Researcher: The target is an iron chaperone from Lactobacillaceae, possibly just one domain of it, and the binder is an antibody Fv.

Target: MKKNIEINNYINNLEEVSDQELAKHVRKIFFDNLPDDCEEKISYQMPGYYLNGPVIYFAIAAKHVGIYPTPAGVEAAVDQGLLDGYKYSKGAIQIPKNDPQFDSLIVKIIKLRVAQKIEE

Starting design: VH: QVQLVQSGAEVKKPGASVKVSCKASGYTFRSLYIHWVRQAPGQGLEWMGTIVAYVDLTNYAQKFQGRVSMTRDTSTSTVYMELSSLRYEDTAVYYCARQTWIFDKSKNRLHKIVMAYWGQGTLVTVSS VL: QSVLTQPASVSGSPGQSITISCTGTSSDGGVLDYVSWYQQHPGKAPKLMIYEVSNRASGVSSRFSGSKSGNTASLTISGLQAEDEADYYCFSRLTAGRRVFGGGTKLTVL

This is the structural model for those sequences.
Amino acid sequence: MKKNIEINNYINNLEEVSDQELAKHVRKIFFDNLPDDCEEKISYQMPGYYLNGPVIYFAIAAKHVGIYPTPAGVEAAVDQGLLDGYKYSKGAIQIPKNDPQFDSLIVKIIKLRVAQKIEE
Amino acid sequence: QVQLVQSGAEVKKPGASVKVSCKASGYTFRSLYIHWVRQAPGQGLEWMGTIVAYVDLTNYAQKFQGRVSMTRDTSTSTVYMELSSLRYEDTAVYYCARQTWIFDKSKNRLHKIVMAYWGQGTLVTVSS
Amino acid sequence: QSVLTQPASVSGSPGQSITISCTGTSSDGGVLDYVSWYQQHPGKAPKLMIYEVSNRASGVSSRFSGSKSGNTASLTISGLQAEDEADYYCFSRLTAGRRVFGGGTKLTVL
């Protein structure tokens, strides 16, 4: 997957250096676990990932990272019991920045969403 | 044609383990999302858990936590269910069933189709 | 734990309509949004009839329909035929990602 300078600009515009490093970390998780033919671009003023339509997005918030895997992606994560104890809505999952399962949860959400894209 | 072919019937003693296989054909391993369901003689259907083969992610019913293990073999498009510490009440027909999703382009959404395809079942008999 | 409650049996005559209920509890919030219904004839594997509350699976007769209201999902069979005699199960997610079958309903065609 080609890196897009627009995401570099999103990261560099985060006020806290710790948030810039967190965004680079999440971006690497996305890069390592999404199909190579995904397109990385800014959408809704946040990093978005596309493969014949939306796959997943992330955004850095004050106390959490927002993961946006579409409503179907949230439903798949709920079905697997992954979101027990986390705040989520129809299309959004909130992962606290200090969550002890931060990396593994994001990887699982990505993989579930990618499995759904195969069916699309 | 999508097919799920299960391993043959087994007779086991109490305290042993059984491992039932479910081989998928007619679709890719990456779409393999399998439920395991059992049915004791004369009883209803009982959900045991799932494996999402691509993610290697399992979710077990609380009743079977600690006794069930679901695994996959990527090279053969096969998933397995192993049940340990067998008891007489574990005598049942064990089914695998595939979940899928259908994309509705007109509504721009996925529809979840739970257990669209079923294996033929595997009878496991626990007896002394 | 919450379960999906179905009547143990229902009966009807050929040509009638019957309805099989599947009731969760209010604590199961959202549990019925993905309810599916399965038909099982003796000695055979279950067959998917209805998914996502009201969608018929491929090849299923339009005599079968599904709906929900509150915490109750319903399977309705119109124009009842002898071959509809079978066991029927609902399946859905409970809270925290738990999945469960209803207890099953034996349909007898008189």

Where is the site?

Modeller: Mostly on two helical stretches, Ala72 to Gln80 and Lys108 to Glu119, with neighbouring loop residues. Binder residues carry VH or VL and are numbered sequentially along each chain; unprefixed residues are the target's. All structures and binding effects here are computed, not measured, and may be mistaken.

Researcher: If we put lysine in place of VH Ser31, do we lose affinity?

Modeller: Yes, predicted affinity falls. The serine only grazes Ile118 and Glu119. Lysine rests against Glu119 without forming a salt bridge, although VL Arg99 gains one with Asp79. These contacts don't explain the loss. The starting sequence remains the working design.

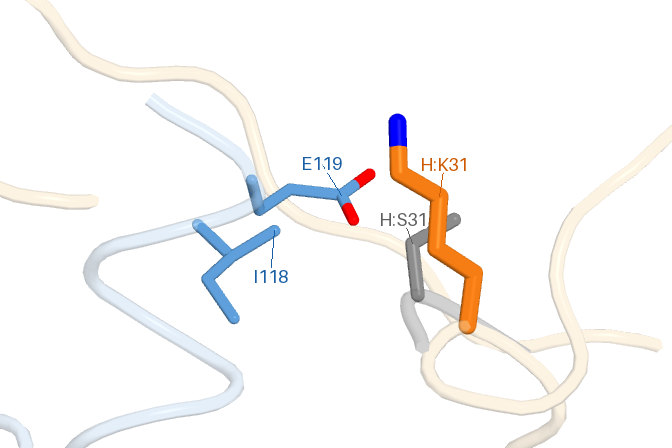
Lysine (orange) in place of VH Ser31 (gray), with the target's Ile118 and Glu119 in blue. Throughout, dashed lines are the polar contacts of just the one model drawn; some don't hold up in repeat predictions, and the text doesn't count them.

Researcher: Better, worse or tie: tyrosine in place of VH Thr50, phenylalanine in place of VH Leu57 and arginine in place of VL Tyr34?

Modeller: Much worse, by prediction, and the complex cannot be placed reliably. In the working design, the threonine hydrogen-bonds to Gln80, the leucine nestles among Gln80, Leu82, Lys108 and Leu112, and the tyrosine lies against Glu75. Two new rings might crowd Gln80, but no single change can be blamed.

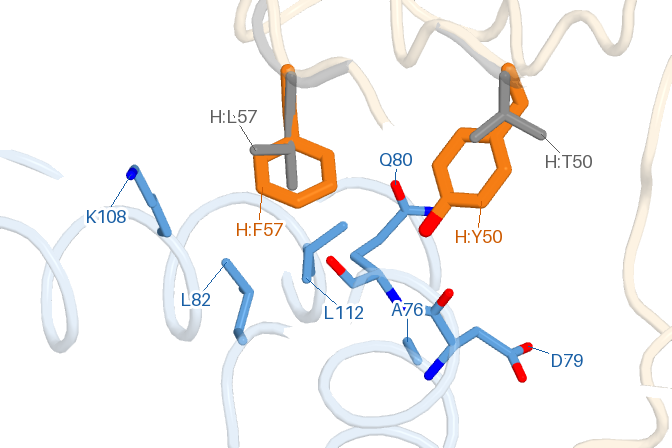
Phenylalanine in place of VH Leu57 and tyrosine in place of VH Thr50, overlaid on the earlier pose near Gln80, Leu82 and Leu112.

Researcher: Judge glutamate in place of VH Arg98: does binding drop?

Modeller: Yes, predicted binding drops sharply, leaving no dependable pose. This CDR-H3 arginine forms a salt bridge with Glu119, so reversing its charge probably turns attraction into repulsion.

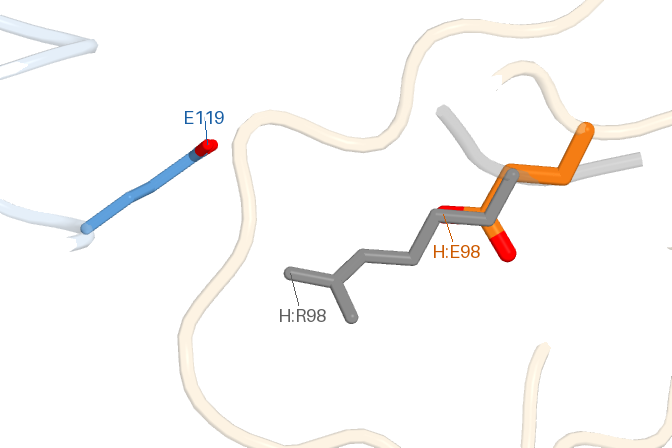
Glutamate in place of VH Arg98, with the target's Glu119.

Researcher: What happens with tryptophan in place of VH Tyr54 and glycine in place of both VL Tyr34 and VL Arg93?

Modeller: Binding likely goes down. Tryptophan keeps the tyrosine's contacts with Lys111 and Val114, though VH Val55 loses Leu112. Neither glycine holds the target, so the tyrosine's packing on Glu75 goes, as do the arginine's salt bridges to Glu75 and Asp79 and its contact with Val78. Uncovering that acidic patch is a plausible cost, but isn't isolated.

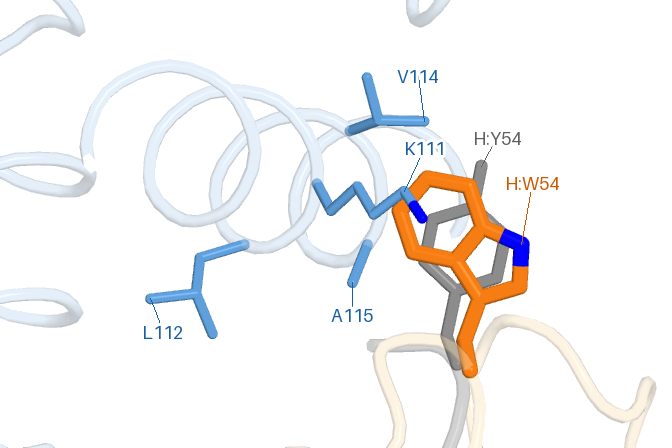
Tryptophan in place of VH Tyr54, with Lys111, Leu112, Val114 and Ala115.

Researcher: Any penalty from tryptophan in place of both VH Arg30 and VH Tyr54, with serine in place of VH Trp101?

Modeller: Yes, a predicted penalty. VH Trp30 extends the arginine's Ile118 contact to Ala115 and Glu119, but VH Trp54 loses Val114. Serine only brushes Glu119, where the large CDR-H3 ring covered Ala76, Gln116 and Glu119. Polar contacts also rearrange, with Gln80 trading VH Thr50 for VH Asn59. The new contacts apparently don't repay the lost packing.

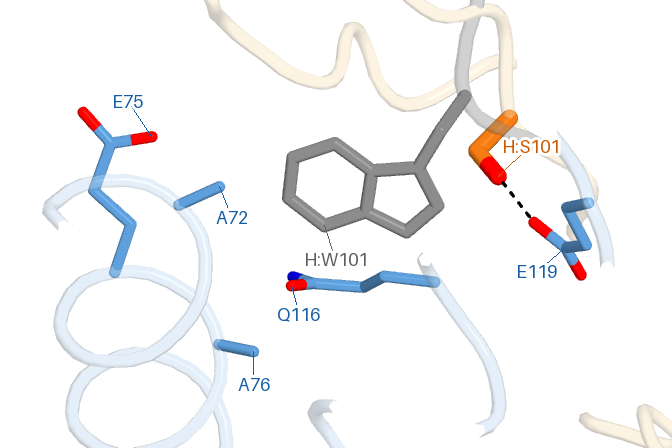
Serine in place of VH Trp101, with Ala76, Gln116 and Glu119.

Researcher: Should valine in place of VH Leu57 go into affinity maturation?

Modeller: No; it is predicted to undermine binding badly, and the pose becomes uncertain. Valine is hydrophobic too, but shorter and branched nearer the backbone. It probably cannot fill the space leucine occupies among Gln80, Leu82, Lys108 and Leu112.

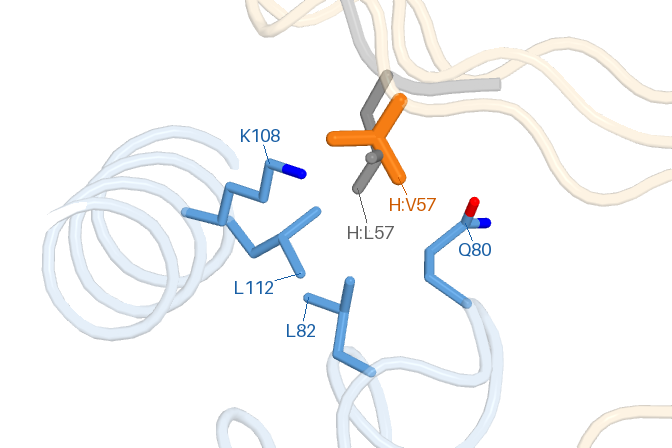
Valine in place of VH Leu57, with Gln80, Leu82, Lys108 and Leu112.

Researcher: Do we lose affinity with asparagine in place of VL Arg93?

Modeller: Yes, predicted affinity falls steeply, with no trustworthy placement. Asparagine has neither the charge nor the reach that lets arginine bridge Glu75 and Asp79, which likely matters. The contacts don't tell us why the earlier variant with glycine here suffers less.

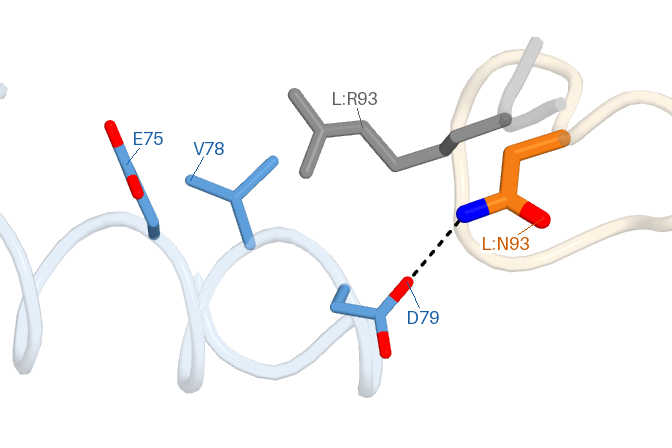
Asparagine in place of VL Arg93, with Glu75, Val78 and Asp79.

Researcher: How would you tag phenylalanine in place of VL Arg99?

Modeller: Far better, by prediction. The arginine lies against Asp79 without a salt bridge in the working design, and phenylalanine preserves that packing. Nearby, VL Gly97 gains a backbone-to-backbone hydrogen bond with Val78. The ring may seat CDR-L3 better than a flexible, charged chain does, even beside an acid. This becomes the working design.

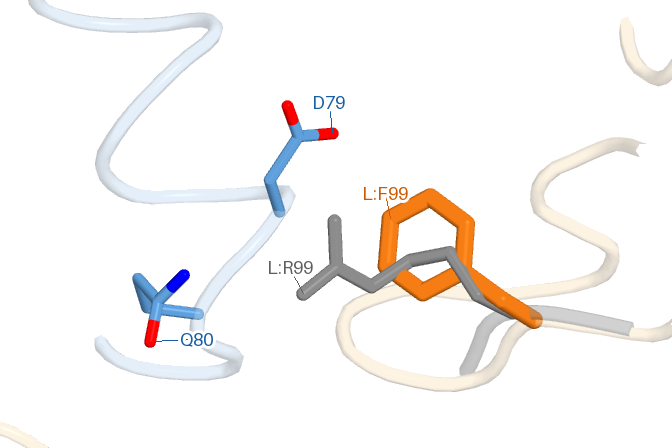
Phenylalanine in place of VL Arg99, with Asp79 and Gln80.

Researcher: Does binding drop with methionine in place of VH Tyr33, phenylalanine in place of VH Leu57 and leucine in place of VL Phe99?

Modeller: Yes, it drops heavily in the prediction. Methionine gives up the tyrosine's hydrogen bond to Gln80, and VL Leu99 scarcely reaches Asp79. VH Phe57 keeps Gln80, Leu82 and Lys108 but loses Leu112, as does VH Val55. Any of these losses could contribute.

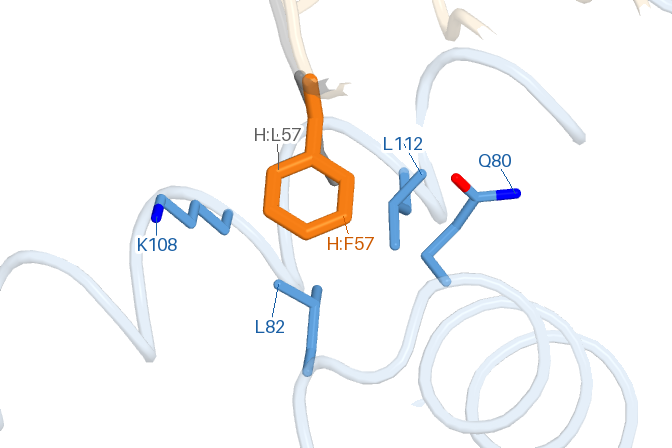
Phenylalanine in place of VH Leu57, with Gln80, Leu82, Lys108 and Leu112.

Researcher: What happens with leucine in place of VH Arg30, lysine in place of VL Ala96 and proline in place of VL Gly97?

Modeller: Binding likely declines. None of the new residues keeps steady hold of the target. The arginine's Ile118 contact disappears, along with the alanine's light touch on Val78, Gly81 and Asp84 and the glycine's bond to Val78. Proline lacks a backbone NH and restricts the loop, which may contribute. A new salt bridge from VL Arg98 to Asp84 apparently doesn't compensate.

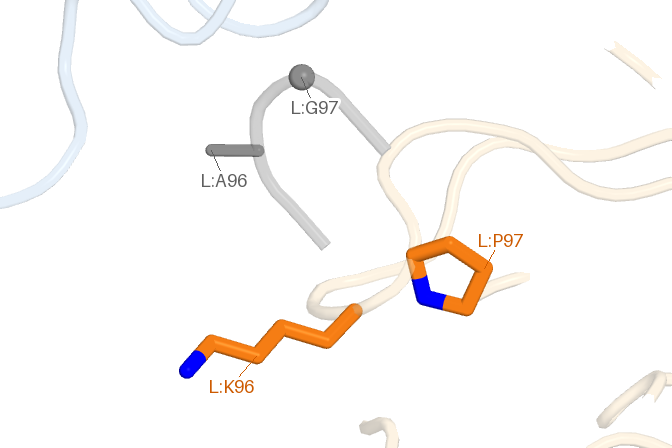
Proline in place of VL Gly97 and lysine in place of VL Ala96, with the old binder overlaid on the new pose and no target residue near enough to draw.

Researcher: Any penalty from glutamate in place of VH Tyr33, isoleucine in place of VH Leu57 and tyrosine in place of VL Phe99?

Modeller: Yes, a large predicted one, and no convincing pose emerges. The original residues meet Gln80, the Leu82 and Leu112 patch, and Asp79, respectively. Glutamate brings negative charge toward an acidic helix, and isoleucine branches like valine. Both are suspects, but the changes can't be separated.

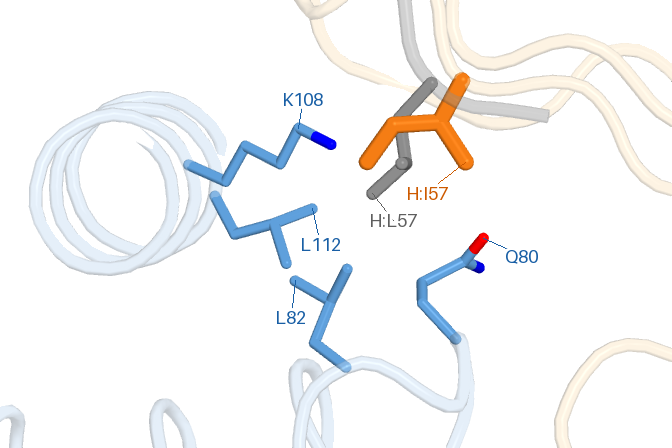
Isoleucine in place of VH Leu57, with Gln80, Leu82, Lys108 and Leu112.

Researcher: Should glycine in place of VH Ser31 go into maturation?

Modeller: Optional; predicted binding is about the same. In the working design serine now rests on Glu119, whereas glycine hardly meets it, so that packing seems to be worth little. We keep serine.

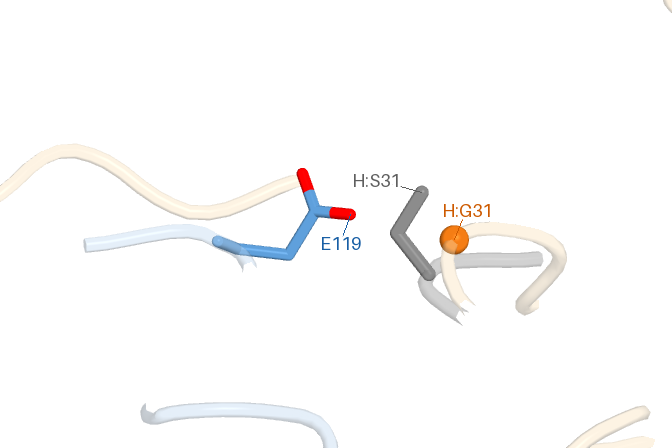
Glycine in place of VH Ser31, with Glu119.

Researcher: If we put leucine in place of VL Gly97, do we lose affinity?

Modeller: Yes, a great deal by prediction, and the binder has no well-defined pose. Glycine lets this backbone come close enough to hydrogen-bond with Val78. A side chain may obstruct that approach or disfavor the loop's shape.

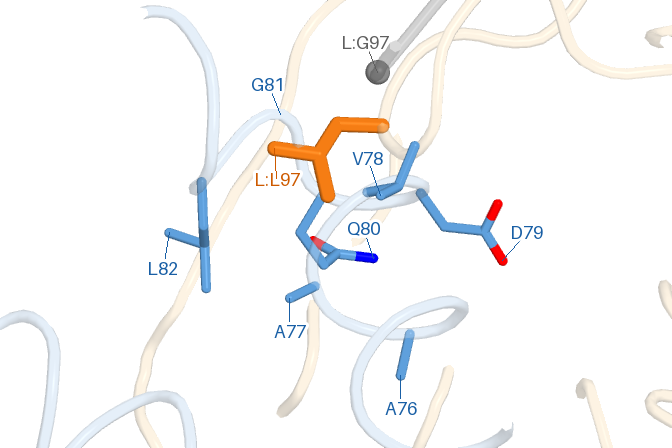
Leucine in place of VL Gly97, overlaid on the earlier pose beside Val78, Asp79 and Gly81.

Researcher: Better, worse or tie: asparagine in place of VH Ser31, valine in place of VH Thr100 and proline in place of VL Ala96?

Modeller: Better, by prediction. Where serine simply lies on Glu119, asparagine hydrogen-bonds to it and to the Ala115 backbone, and fits against Ala115, Ile118 and Glu119. A short amide can donate hydrogen bonds while sitting close to the helix. Proline firms up alanine's faint Val78 contact, while valine, like threonine, only skims Glu119. VH Tyr54 also gains Ile118, and VH Trp101 gains Ala76. The credit can't be divided, and all three changes enter the working design.

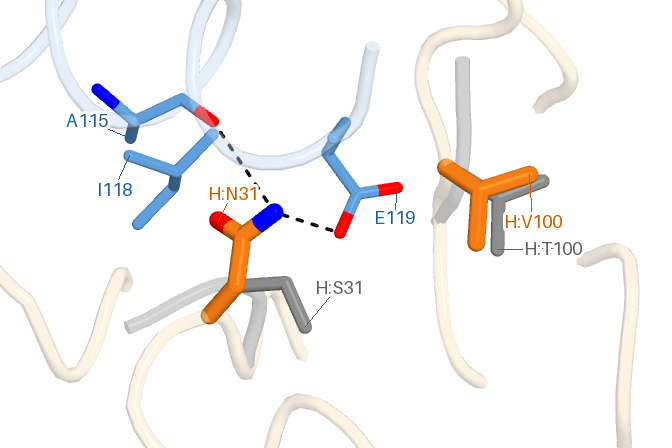
Asparagine in place of VH Ser31 and valine in place of VH Thr100, with Ala115, Ile118 and Glu119.

Researcher: Judge asparagine in place of VH Thr28, glycine in place of VH Asn31 and leucine in place of VH Tyr54: does binding drop?

Modeller: Yes, predicted binding drops. VH position 28 makes no lasting contact either way. Glycine forfeits the asparagine's hydrogen bonds, and leucine keeps Val114 and Ala115 but misses Lys111 and Ile118. Together they probably loosen the grip on this helix.

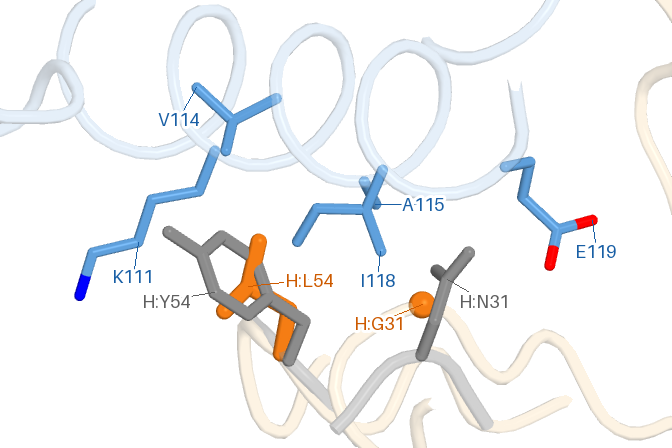
Leucine in place of VH Tyr54 and glycine in place of VH Asn31, with Lys111, Val114, Ala115, Ile118 and Glu119.

Researcher: What happens with serine in place of VH Leu32, phenylalanine in place of VH Tyr33 and leucine in place of VH Tyr54?

Modeller: Binding likely weakens. Neither residue at VH position 32 engages the target steadily. Phenylalanine settles against Leu112 and Ala115 but lacks the hydroxyl for bonding to Gln80, and leucine again misses Lys111 and Ile118. Either loss could matter, so the working design stands.

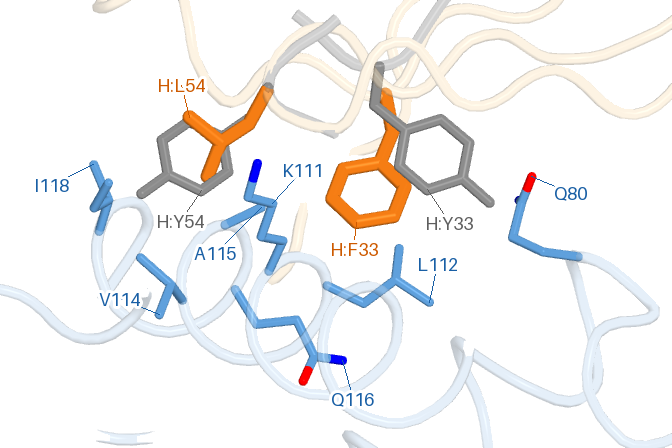
Leucine in place of VH Tyr54 and phenylalanine in place of VH Tyr33, with Gln80, Lys111, Leu112, Ala115 and Ile118.

Researcher: Which design is best overall?

Modeller: The one carrying VH Asn31, VH Val100, VL Pro96 and VL Phe99. Its interface is confidently modelled, and it is predicted to bind far better than the start.

Final design: VH: QVQLVQSGAEVKKPGASVKVSCKASGYTFRNLYIHWVRQAPGQGLEWMGTIVAYVDLTNYAQKFQGRVSMTRDTSTSTVYMELSSLRYEDTAVYYCARQVWIFDKSKNRLHKIVMAYWGQGTLVTVSS VL: QSVLTQPASVSGSPGQSITISCTGTSSDGGVLDYVSWYQQHPGKAPKLMIYEVSNRASGVSSRFSGSKSGNTASLTISGLQAEDEADYYCFSRLTPGRFVFGGGTKLTVL

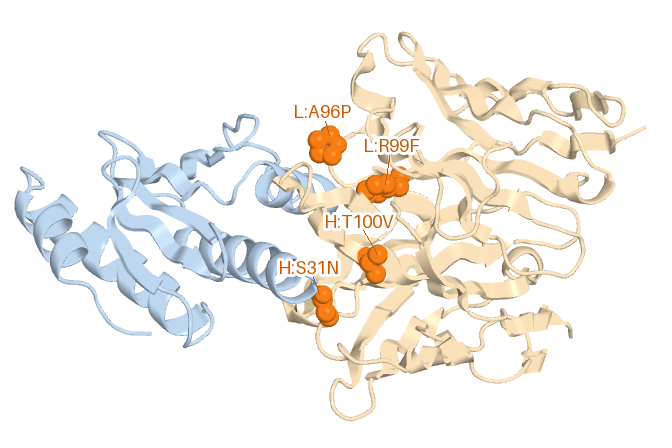
The final complex, with the target pale blue, the binder pale orange and the changed side chains as orange spheres.

Researcher: So what does this target want?

Modeller: The predictions favor positive charges that actually pair with its acids: VH Arg98 with Glu119, and VL Arg93 and VH Lys112 with Glu75 and Asp79, though that lysine is never varied. They favor leucine at VH 57 against Leu82 and Leu112, phenylalanine at VL 99 against Asp79, and glycine at VL 97 beside Val78.

With support only from combined changes, they also favor hydrogen-bonding side chains at VH Asn31, Tyr33 and Thr50, broad rings at VH Tyr54 and Trp101, and proline at VL 96.

They argue against removing the paired charges, reshaping VH Leu57, adding bulk at VL Gly97, or assuming that any positive residue near an acid will help.